The starting design is a nanobody modelled against a nucleotidyltransferase domain-containing protein from the TACK group of archaea. The effects described here, like the structures, come from computation and not from experiment.

Target sequence: MDKHIIMDALERRKIHDNLGSYLEKIKMLILKVDPKAEIYLFGSVAEKKHTYSSDVDILVVTKENKLKILNELVKEEFTNFFEIHIKKPEEIGWYKKMAKLIRIF

Starting nanobody: EVQLVESGGGVVQPGGSLRLSCAASGSISDILIMAWYRQAPGKQRELVALITEDGTINSADSVKGRFTISRVNAKDTVYLQMNSLRPEDTALYYCYMLADEGGLLRPYWGQGTLVTVSS

Structure prediction before any mutation:
């Protein structure tokens, strides 16, 4: 339990310190499944209000089956510390209205 | 609070077999992916195998042909049949499940079960 908490904190720091590299890997995995996908950063990281304890919120807009996207992301453990939202184009009205979206592809 | 409970780990000689099991301590709805990861001392955790709710399987190259993942959706249970075990398979094996809870993805992890392959 304590060991798990310490490893989580170290991994979160590693992700935040190397965010650009992680986002590029996420982009490559998603675009392999759907080259027309749109990928956005949002939440506290996009608003520059984040800490090392913050999750990194990612919005993936795709017409593809989300299981195909998730298959790739789980392999690299991106679903642990990145909060991944997978939505179809018709489902993103709320995000565009209520969140600051920074397109990372 | 729901937890994942692994079982089936132990000590086995090279060439032996083990079957790992993992079940949720309560009900988890809409489990999209079940998986096994492993971590050897001093190494990064790595995916061993995953299985999606529609039956698609992805396994690490190092275990293909030797390990078989399966799931029983009605029991929120995942298995890993490990055959032809080698010393390099020695690791702490973790169960993982990714659920869709009302449109939000939620990961669950087990505490791990130790597999030791040694003469």
């Amino acid at each position: 339990m304590d060991k798990h908490i310490i490893m989580d904190a170290l991994e979160r720091r590693k992700i935040h310190d190397n965010l650009g590299s992680y986002l590029e890997k996420i982009k490559m995995l998603i675009l392999k499944v759907d080259p027309k996908a749109e990928i956005y950063l949002f939440g506290s990281v996009a608003e520059k209000k984040h800490t090392y304890s913050s999750d990194v919120d990612i919005l993936v807009v795709t017409k593809e089956n989300k299981l195909k996207i998730l298959n790739e992301l789980v392999k690299e453990e991106f679903t642990n510390f990145f909060e991944i939202h997978i939505k179809k184009p018709e489902e993103i009205g709320w995000y565009k209205k209520m969140a600051k979206l920074i397109r990372i592809f | 609070e729901v937890q994942l409970v692994e079982s089936g780990g132990g000590v086995v000689q090279p060439g032996g077999s083990l079957r790992l099991s993992c079940a949720a301590s309560g009900s988890i709805s809409d489990i999209l992916i079940m998986a096994w990861y492993r971590q050897a001392p001093g190494k990064q955790r790595e995916l061993v195998a995953l299985i999606t709710e529609d039956g698609t399987i992805n396994s690490a190259d190092s275990v293909k042909g030797r390990f078989t993942i399966s799931r029983v959706n009605a029991k929120d249970t995942v298995y890993l049949q490990m055959n032809s075990l080698r010393p390099e398979d020695t690791a702490l094996y973790y169960c993982y499940m990714l659920a869709d809870e009302g449109g939000l993805l939620r990961p669950y992890w087990g505490q791990g079960t130790l597999v030791t392959v040694s003469s």

Residues are numbered sequentially along each chain, not by an antibody scheme. The nanobody lies along a target helix running through K66, L67, L70, V74 and K75, with L32 and I33 of its CDR1 and L50 and D54 of its CDR2 against that surface. Its CDR3 reaches further, to target T79 and a strand bearing I84 and H85. The framework joins in through Y37, L47, W109 and R45, which pairs with target E77. Each round modifies the best design so far, called the reference.

## Round 1: L50E/E53V

Before L50E/E53V goes on the order sheet, is it predicted to hurt binding? Yes, severely. In the binder's CDR2, L50 rests against target V74, while E53 only grazes target L67. The variant has no reliable bound model. A charge beside valine may be costly, but the substitutions are not tested apart.

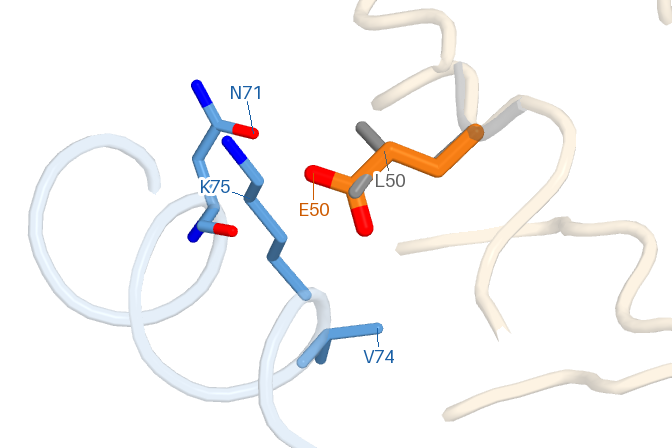
L50E overlaid on the reference pose near target N71, V74 and K75, with the old side chain gray, the new one orange and target residues blue. These views use one predicted model apiece and draw its polar contacts as dashes; some don't hold up in repeat predictions, and the text doesn't count them.

## Round 2: L105I/P107L

How does predicted binding shift, if at all, with L105I/P107L? It shifts far downward. In CDR3, L105 nestles against target L70 and I84, and P107 skims target T79 and N80. Isoleucine branches closer to the backbone, and losing proline frees the loop. Either could explain why the complex becomes uncertain.

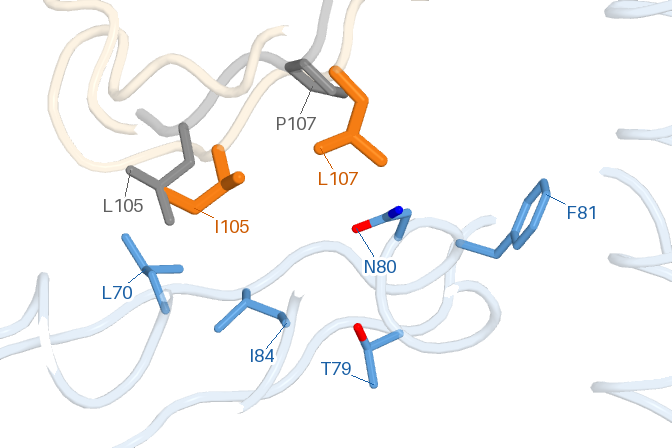
L105I/P107L with target L70, T79, N80 and I84.

## Round 3: L105W

Is L105W expected to enhance or reduce affinity? It is expected to reduce it greatly. The binder's leucine spans target L70 and I84, and with tryptophan no dependable pose emerges. The broad double ring may fit poorly between helix and strand, however hydrophobic it is.

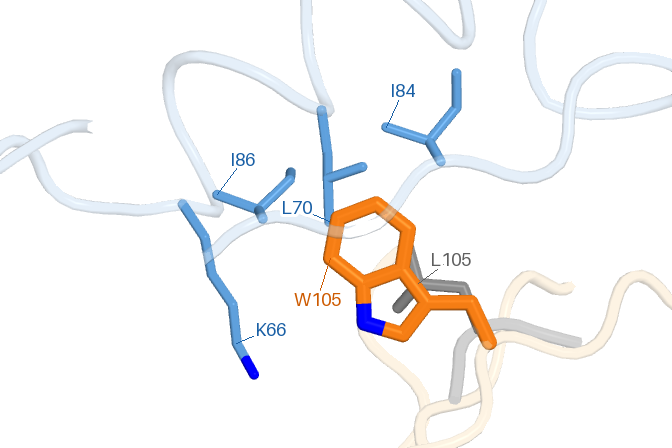
L105W overlaid on the reference pose near target K66, L70, I84 and I86.

## Round 4: D100T

Is D100T worth synthesizing for tighter binding? No, it is predicted to bind far worse. D100 in CDR3 forms a salt bridge with target K66, which neutral threonine cannot reproduce. This substitution alone leaves the docking uncertain, suggesting that the charge pair helps anchor the loop.

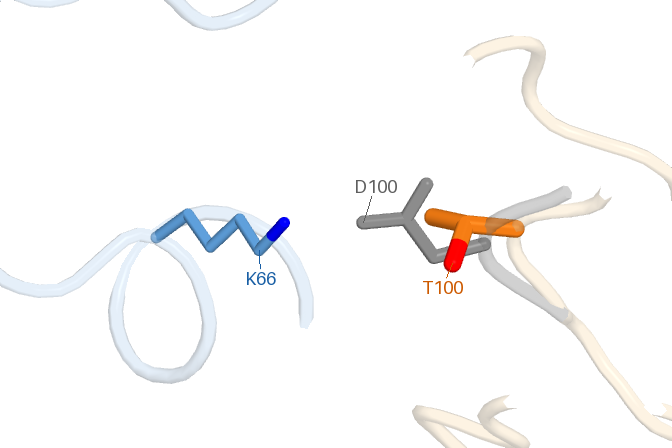
D100T overlaid on the reference pose beside target K66.

## Round 5: D54S

Should we expect D54S to keep, gain or lose binding? It is predicted to lose a great deal. The binder's D54 leans on target L67, and the serine variant finds no trustworthy placement. That contact hardly explains so large an effect, though aspartate might also support the shape of CDR2.

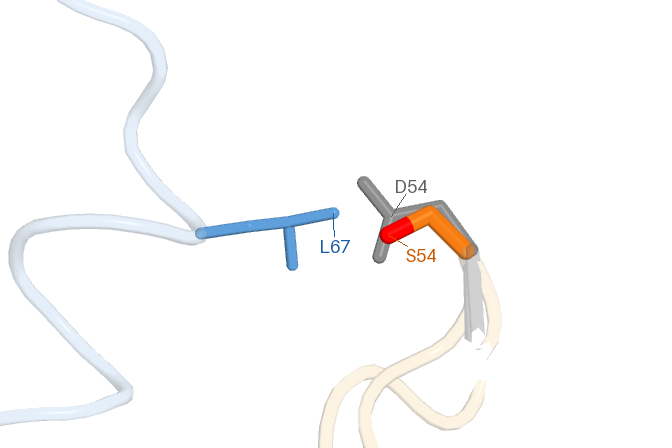
D54S overlaid on the reference pose beside target L67.

## Round 6: L50I/N58T/L98E/L105V

Would ordering L50I/N58T/L98E/L105V mean giving up binding? Yes, a large loss is predicted. The binder's leucines cover target V74 (L50), L70 and T79 (L98), and L70 and I84 (L105), while its N58 brushes target N71 and K75. No convincing complex remains. A glutamate facing target L70 is one suspect among several.

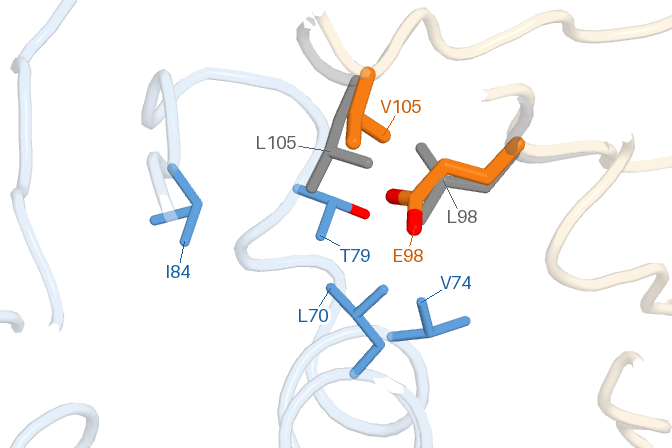
L105V and L98E overlaid on the reference pose near target L70, V74, T79 and I84.

## Round 7: Y96A/L104D/L105I/P107G

Which way does modelled binding move with Y96A/L104D/L105I/P107G? It moves sharply down. In CDR3, Y96 touches target V74 and hydrogen-bonds to T79, and L104 lies against target H85. Alanine removes the ring and its hydroxyl, aspartate brings negative charge near target E83, and glycine loosens the loop. The pose is unresolved, and no single cause can be picked out.

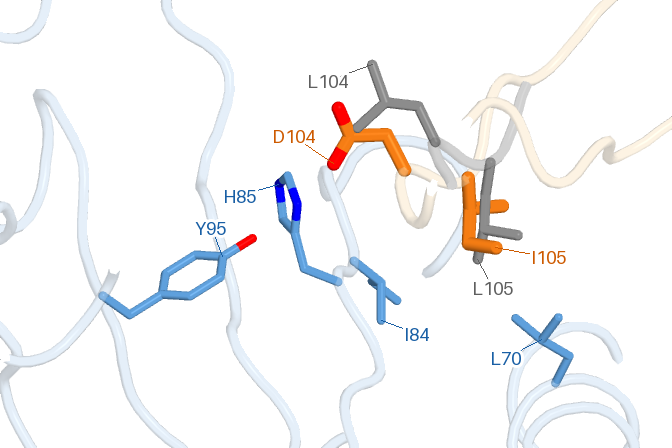
L105I and L104D with target L70, I84 and H85.

## Round 8: L32S/L104I

Is L32S/L104I likely to raise or lower affinity? It is predicted to lower it. The binder's L32 covers target K66 and L67, and its L104 meets target H85. Serine offers less nonpolar surface and isoleucine changes the branching, so either may contribute to the lack of a settled pose.

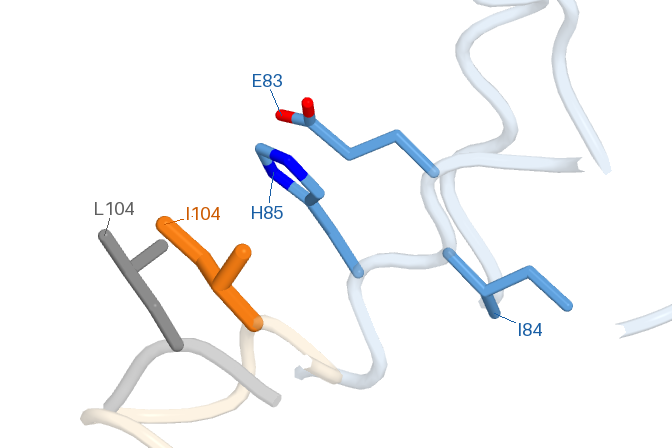
L104I with target E83, I84 and H85.

## Round 9: L50R/Y96F/L98Y/L105V

If tighter binding is the goal, does L50R/Y96F/L98Y/L105V deserve to be made? No, it is expected to bind much worse. Phenylalanine lacks the hydroxyl that the binder's Y96 offers target T79, arginine brings charge toward target V74, and both leucines facing target L70 change shape. Without a credible bound structure, these possibilities cannot be separated.

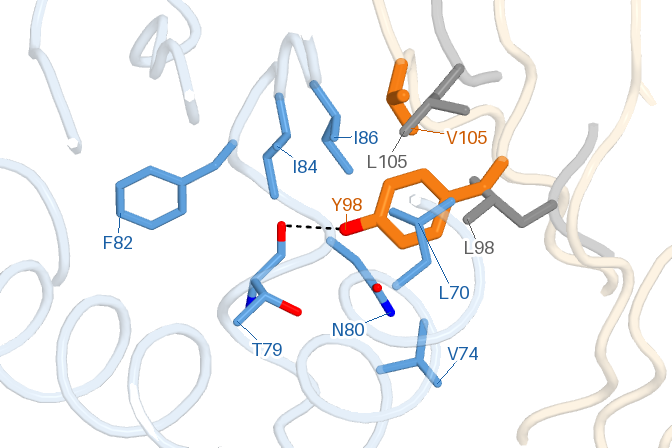
L98Y and L105V with target L70, V74, T79 and I84.

## Round 10: I33M

Will I33M keep, gain or lose binding in the prediction? It loses heavily. I33 in CDR1 sits against target L70 and V74, and the methionine variant cannot be placed with confidence. Both side chains are hydrophobic, so the compact, branched shape of isoleucine probably matters.

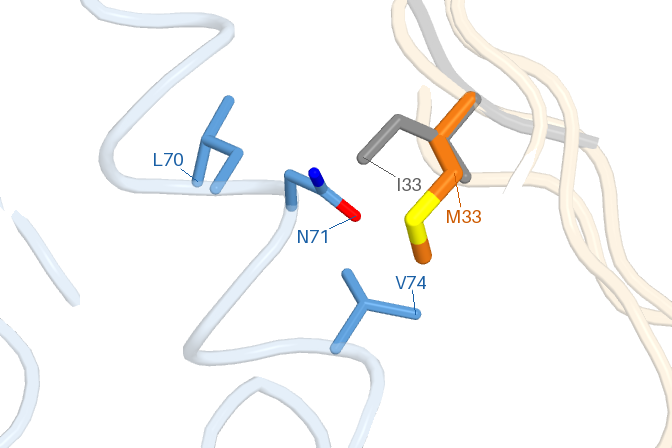
I33M overlaid on the reference pose near target L70, N71 and V74.

## Round 11: L32F/G103A/L105M/P107Y

Before we order L32F/G103A/L105M/P107Y, should we expect binding to suffer? Yes, the predicted drop is large. The binder's L32 and L105 lie against the target helix, while its G103 and P107 make only glancing contact, with target K87 and with T79 and N80 respectively. The added bulk may crowd the interface, but the modelled complex is too uncertain to show it.

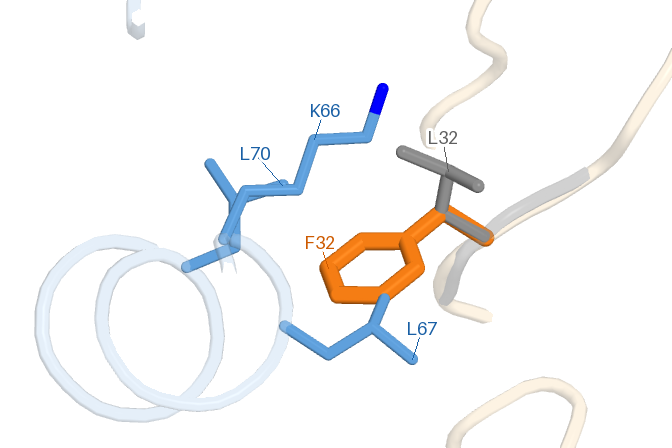
L32F overlaid on the reference pose near target K66, L67 and L70.

## Round 12: L50S/L105T

How does L50S/L105T shift predicted binding? It shifts upward, and this variant becomes the reference. The binder's S50 trades leucine's contact with target V74 for a hydrogen bond to N71. Its T105 keeps target L70 but lets go of I84. Elsewhere, binder I33 and T52 gain contact with target N71, T52 also meets L67, and binder Y96 leaves V74. Smaller side chains may let the nanobody settle differently on the helix, though neither substitution can take the credit alone.

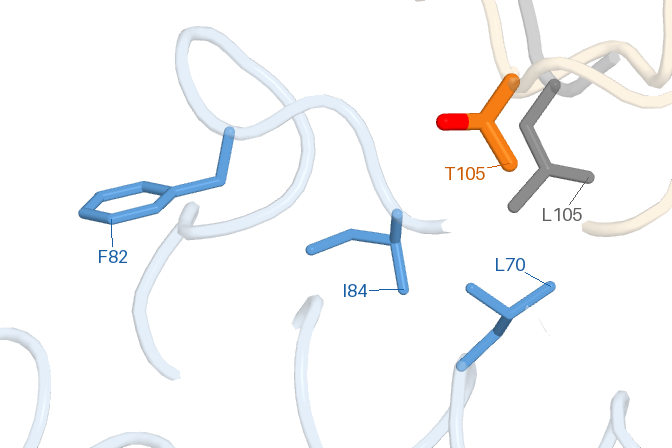
L105T with target L70, F82 and I84.

## Round 13: S50K/L98I

Is S50K/L98I expected to strengthen or weaken binding? It is expected to weaken it greatly. Long, charged lysine replaces the binder serine that bonds to target N71, while isoleucine reshapes the contact with target L70 and T79. The docking becomes unreliable, possibly because position 50 has little room.

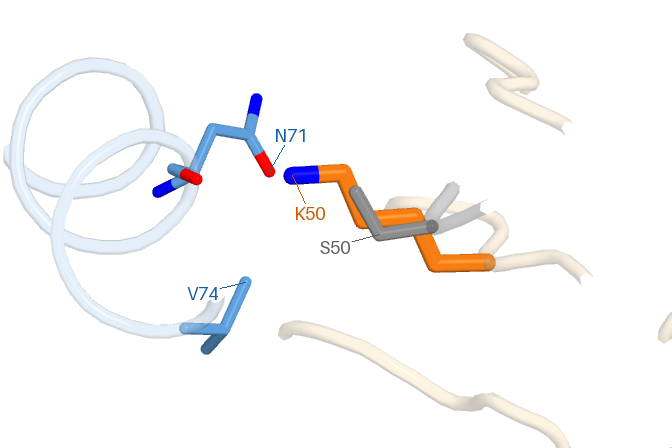
S50K with target N71 and V74.

## Round 14: L98F

Is L98F worth making in pursuit of tighter binding? No, it is predicted to bind worse. The binder's F98 still meets target L70 but no longer T79. Its Y96 switches its hydrogen bond from target T79 to N80, and its L104 and T105 lose target H85 and L70 respectively. Although binder R45 gains contact with target E77, the ring appears to push CDR3 out of its better arrangement.

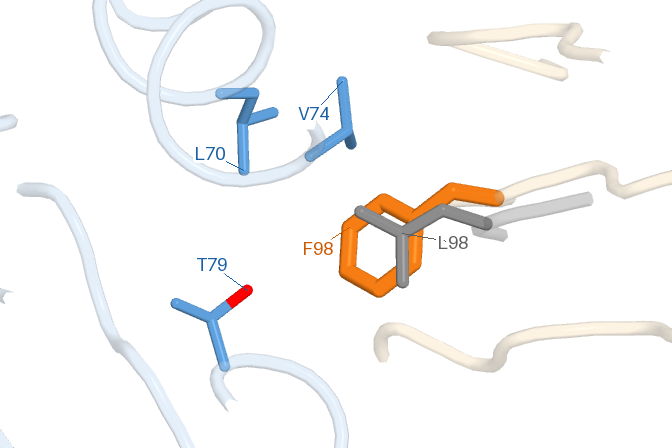
L98F with target L70, V74 and T79.

## Round 15: L104R

Is L104R likely to keep, gain or lose binding? It is predicted to gain a great deal, and it becomes the reference. In the design it modifies, binder L104 lies against target E83 and H85. Arginine preserves that packing and adds a salt bridge to E83. Next door, binder T105 now contacts target I84 and forms a backbone-to-backbone hydrogen bond with it. The charge pair plausibly draws CDR3 against the strand.

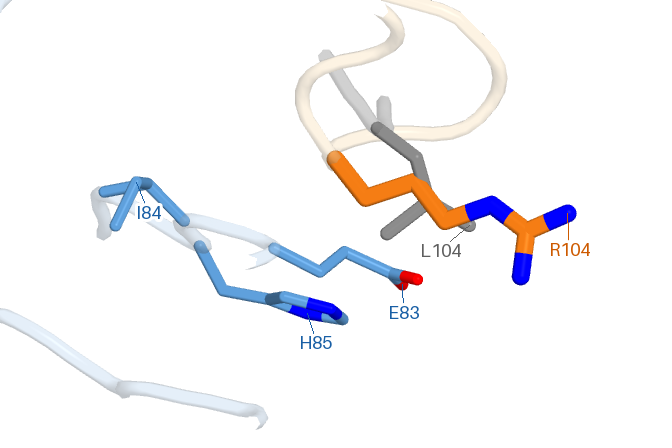
L104R with target E83, I84 and H85.

## Round 16: S50Y/L98M/G103L/T105V

Would putting S50Y/L98M/G103L/T105V on order cost us binding? Yes, it is predicted to suffer badly. Tyrosine is much bulkier than the binder serine bonded to target N71, and leucine adds a side chain where binder G103 skims the target strand. Methionine alters the contact with target L70 and T79, and valine lacks the hydroxyl that binder T105 offers the backbone of target I84. No secure pose survives to tell these effects apart.

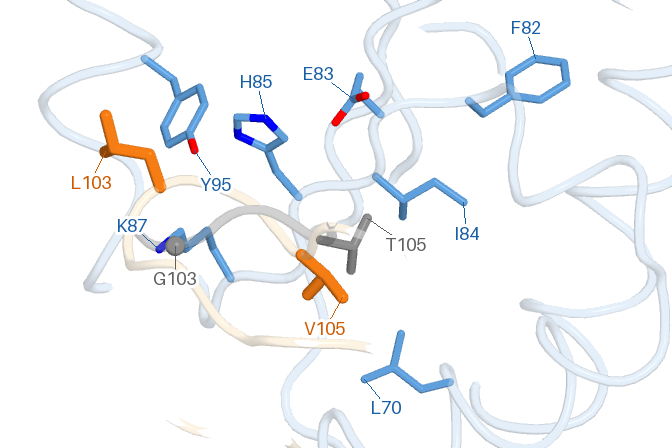
T105V and G103L with target L70, E83, I84, H85 and K87.

## Round 17: I57T/G103D/T105Y/P107N

Where does predicted binding go with I57T/G103D/T105Y/P107N? It goes up, and the variant becomes the reference. The binder's Y105 lies against target L70 and I84, without threonine's hydrogen bonds to I84. Its N107 replaces proline's contact with target N80 by a hydrogen bond to the backbone of T79. Its T57, at a position previously without steady contact, just reaches target N71, and its D103 grazes H85.

In the framework, L47 gains target V74 and W109 gains E77, while binder I33, N58 and R104 lose their packing against target V74, K75 and H85 respectively. The tyrosine and asparagine are plausible contributors, but the gain belongs to the set.

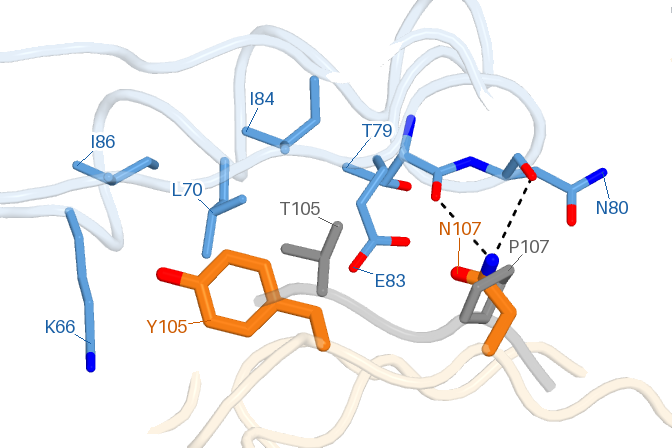
T105Y and P107N with target L70, T79, N80 and I84.

## The resulting design

The best design overall comes from round 17 and carries L50S/I57T/G103D/L104R/L105Y/P107N relative to the start. It is predicted to bind far better than the starting nanobody, with a confidently modelled interface.

Final nanobody: EVQLVESGGGVVQPGGSLRLSCAASGSISDILIMAWYRQAPGKQRELVASITEDGTTNSADSVKGRFTISRVNAKDTVYLQMNSLRPEDTALYYCYMLADEGDRYRNYWGQGTLVTVSS

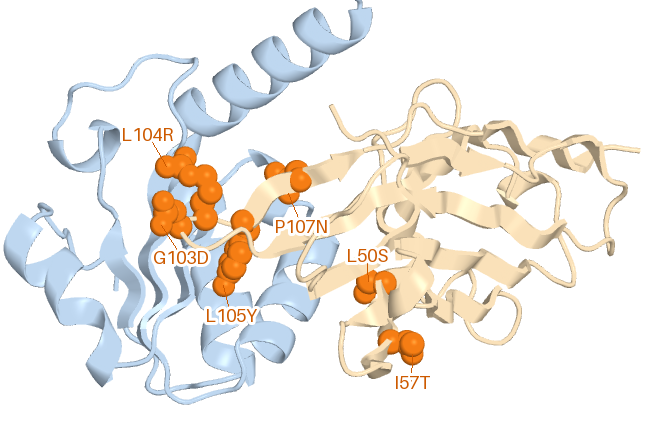
The whole final complex, with the target pale blue, the binder pale orange and side chains that differ from the start as orange spheres.

## What this target wants

The predictions favor closely fitted nonpolar side chains around target L70, supplied by binder L32, I33 and L98, with Y105 spanning to target I84. Around that core they favor matched charges: binder D100 with target K66, and framework R45 with target E77. Arginine at binder position 104 gives the clearest single predicted gain, apparently through target E83, although that salt bridge is not among the final model's steady contacts.

The favored polar contacts are a small serine at binder position 50 for target N71, Y96 and N107 for target T79, and W109 for target N80. Framework Y37 and L47 hold the region around target V74.

The predictions argue against I33M, D54S, D100T, L98F and L105W, each unfavorable alone. Charged or bulky replacements at position 50 also fare poorly, though always alongside other substitutions. Position 105 accepts threonine or tyrosine in the right company, which suggests that fit and neighbors count for more there than hydrophobicity alone.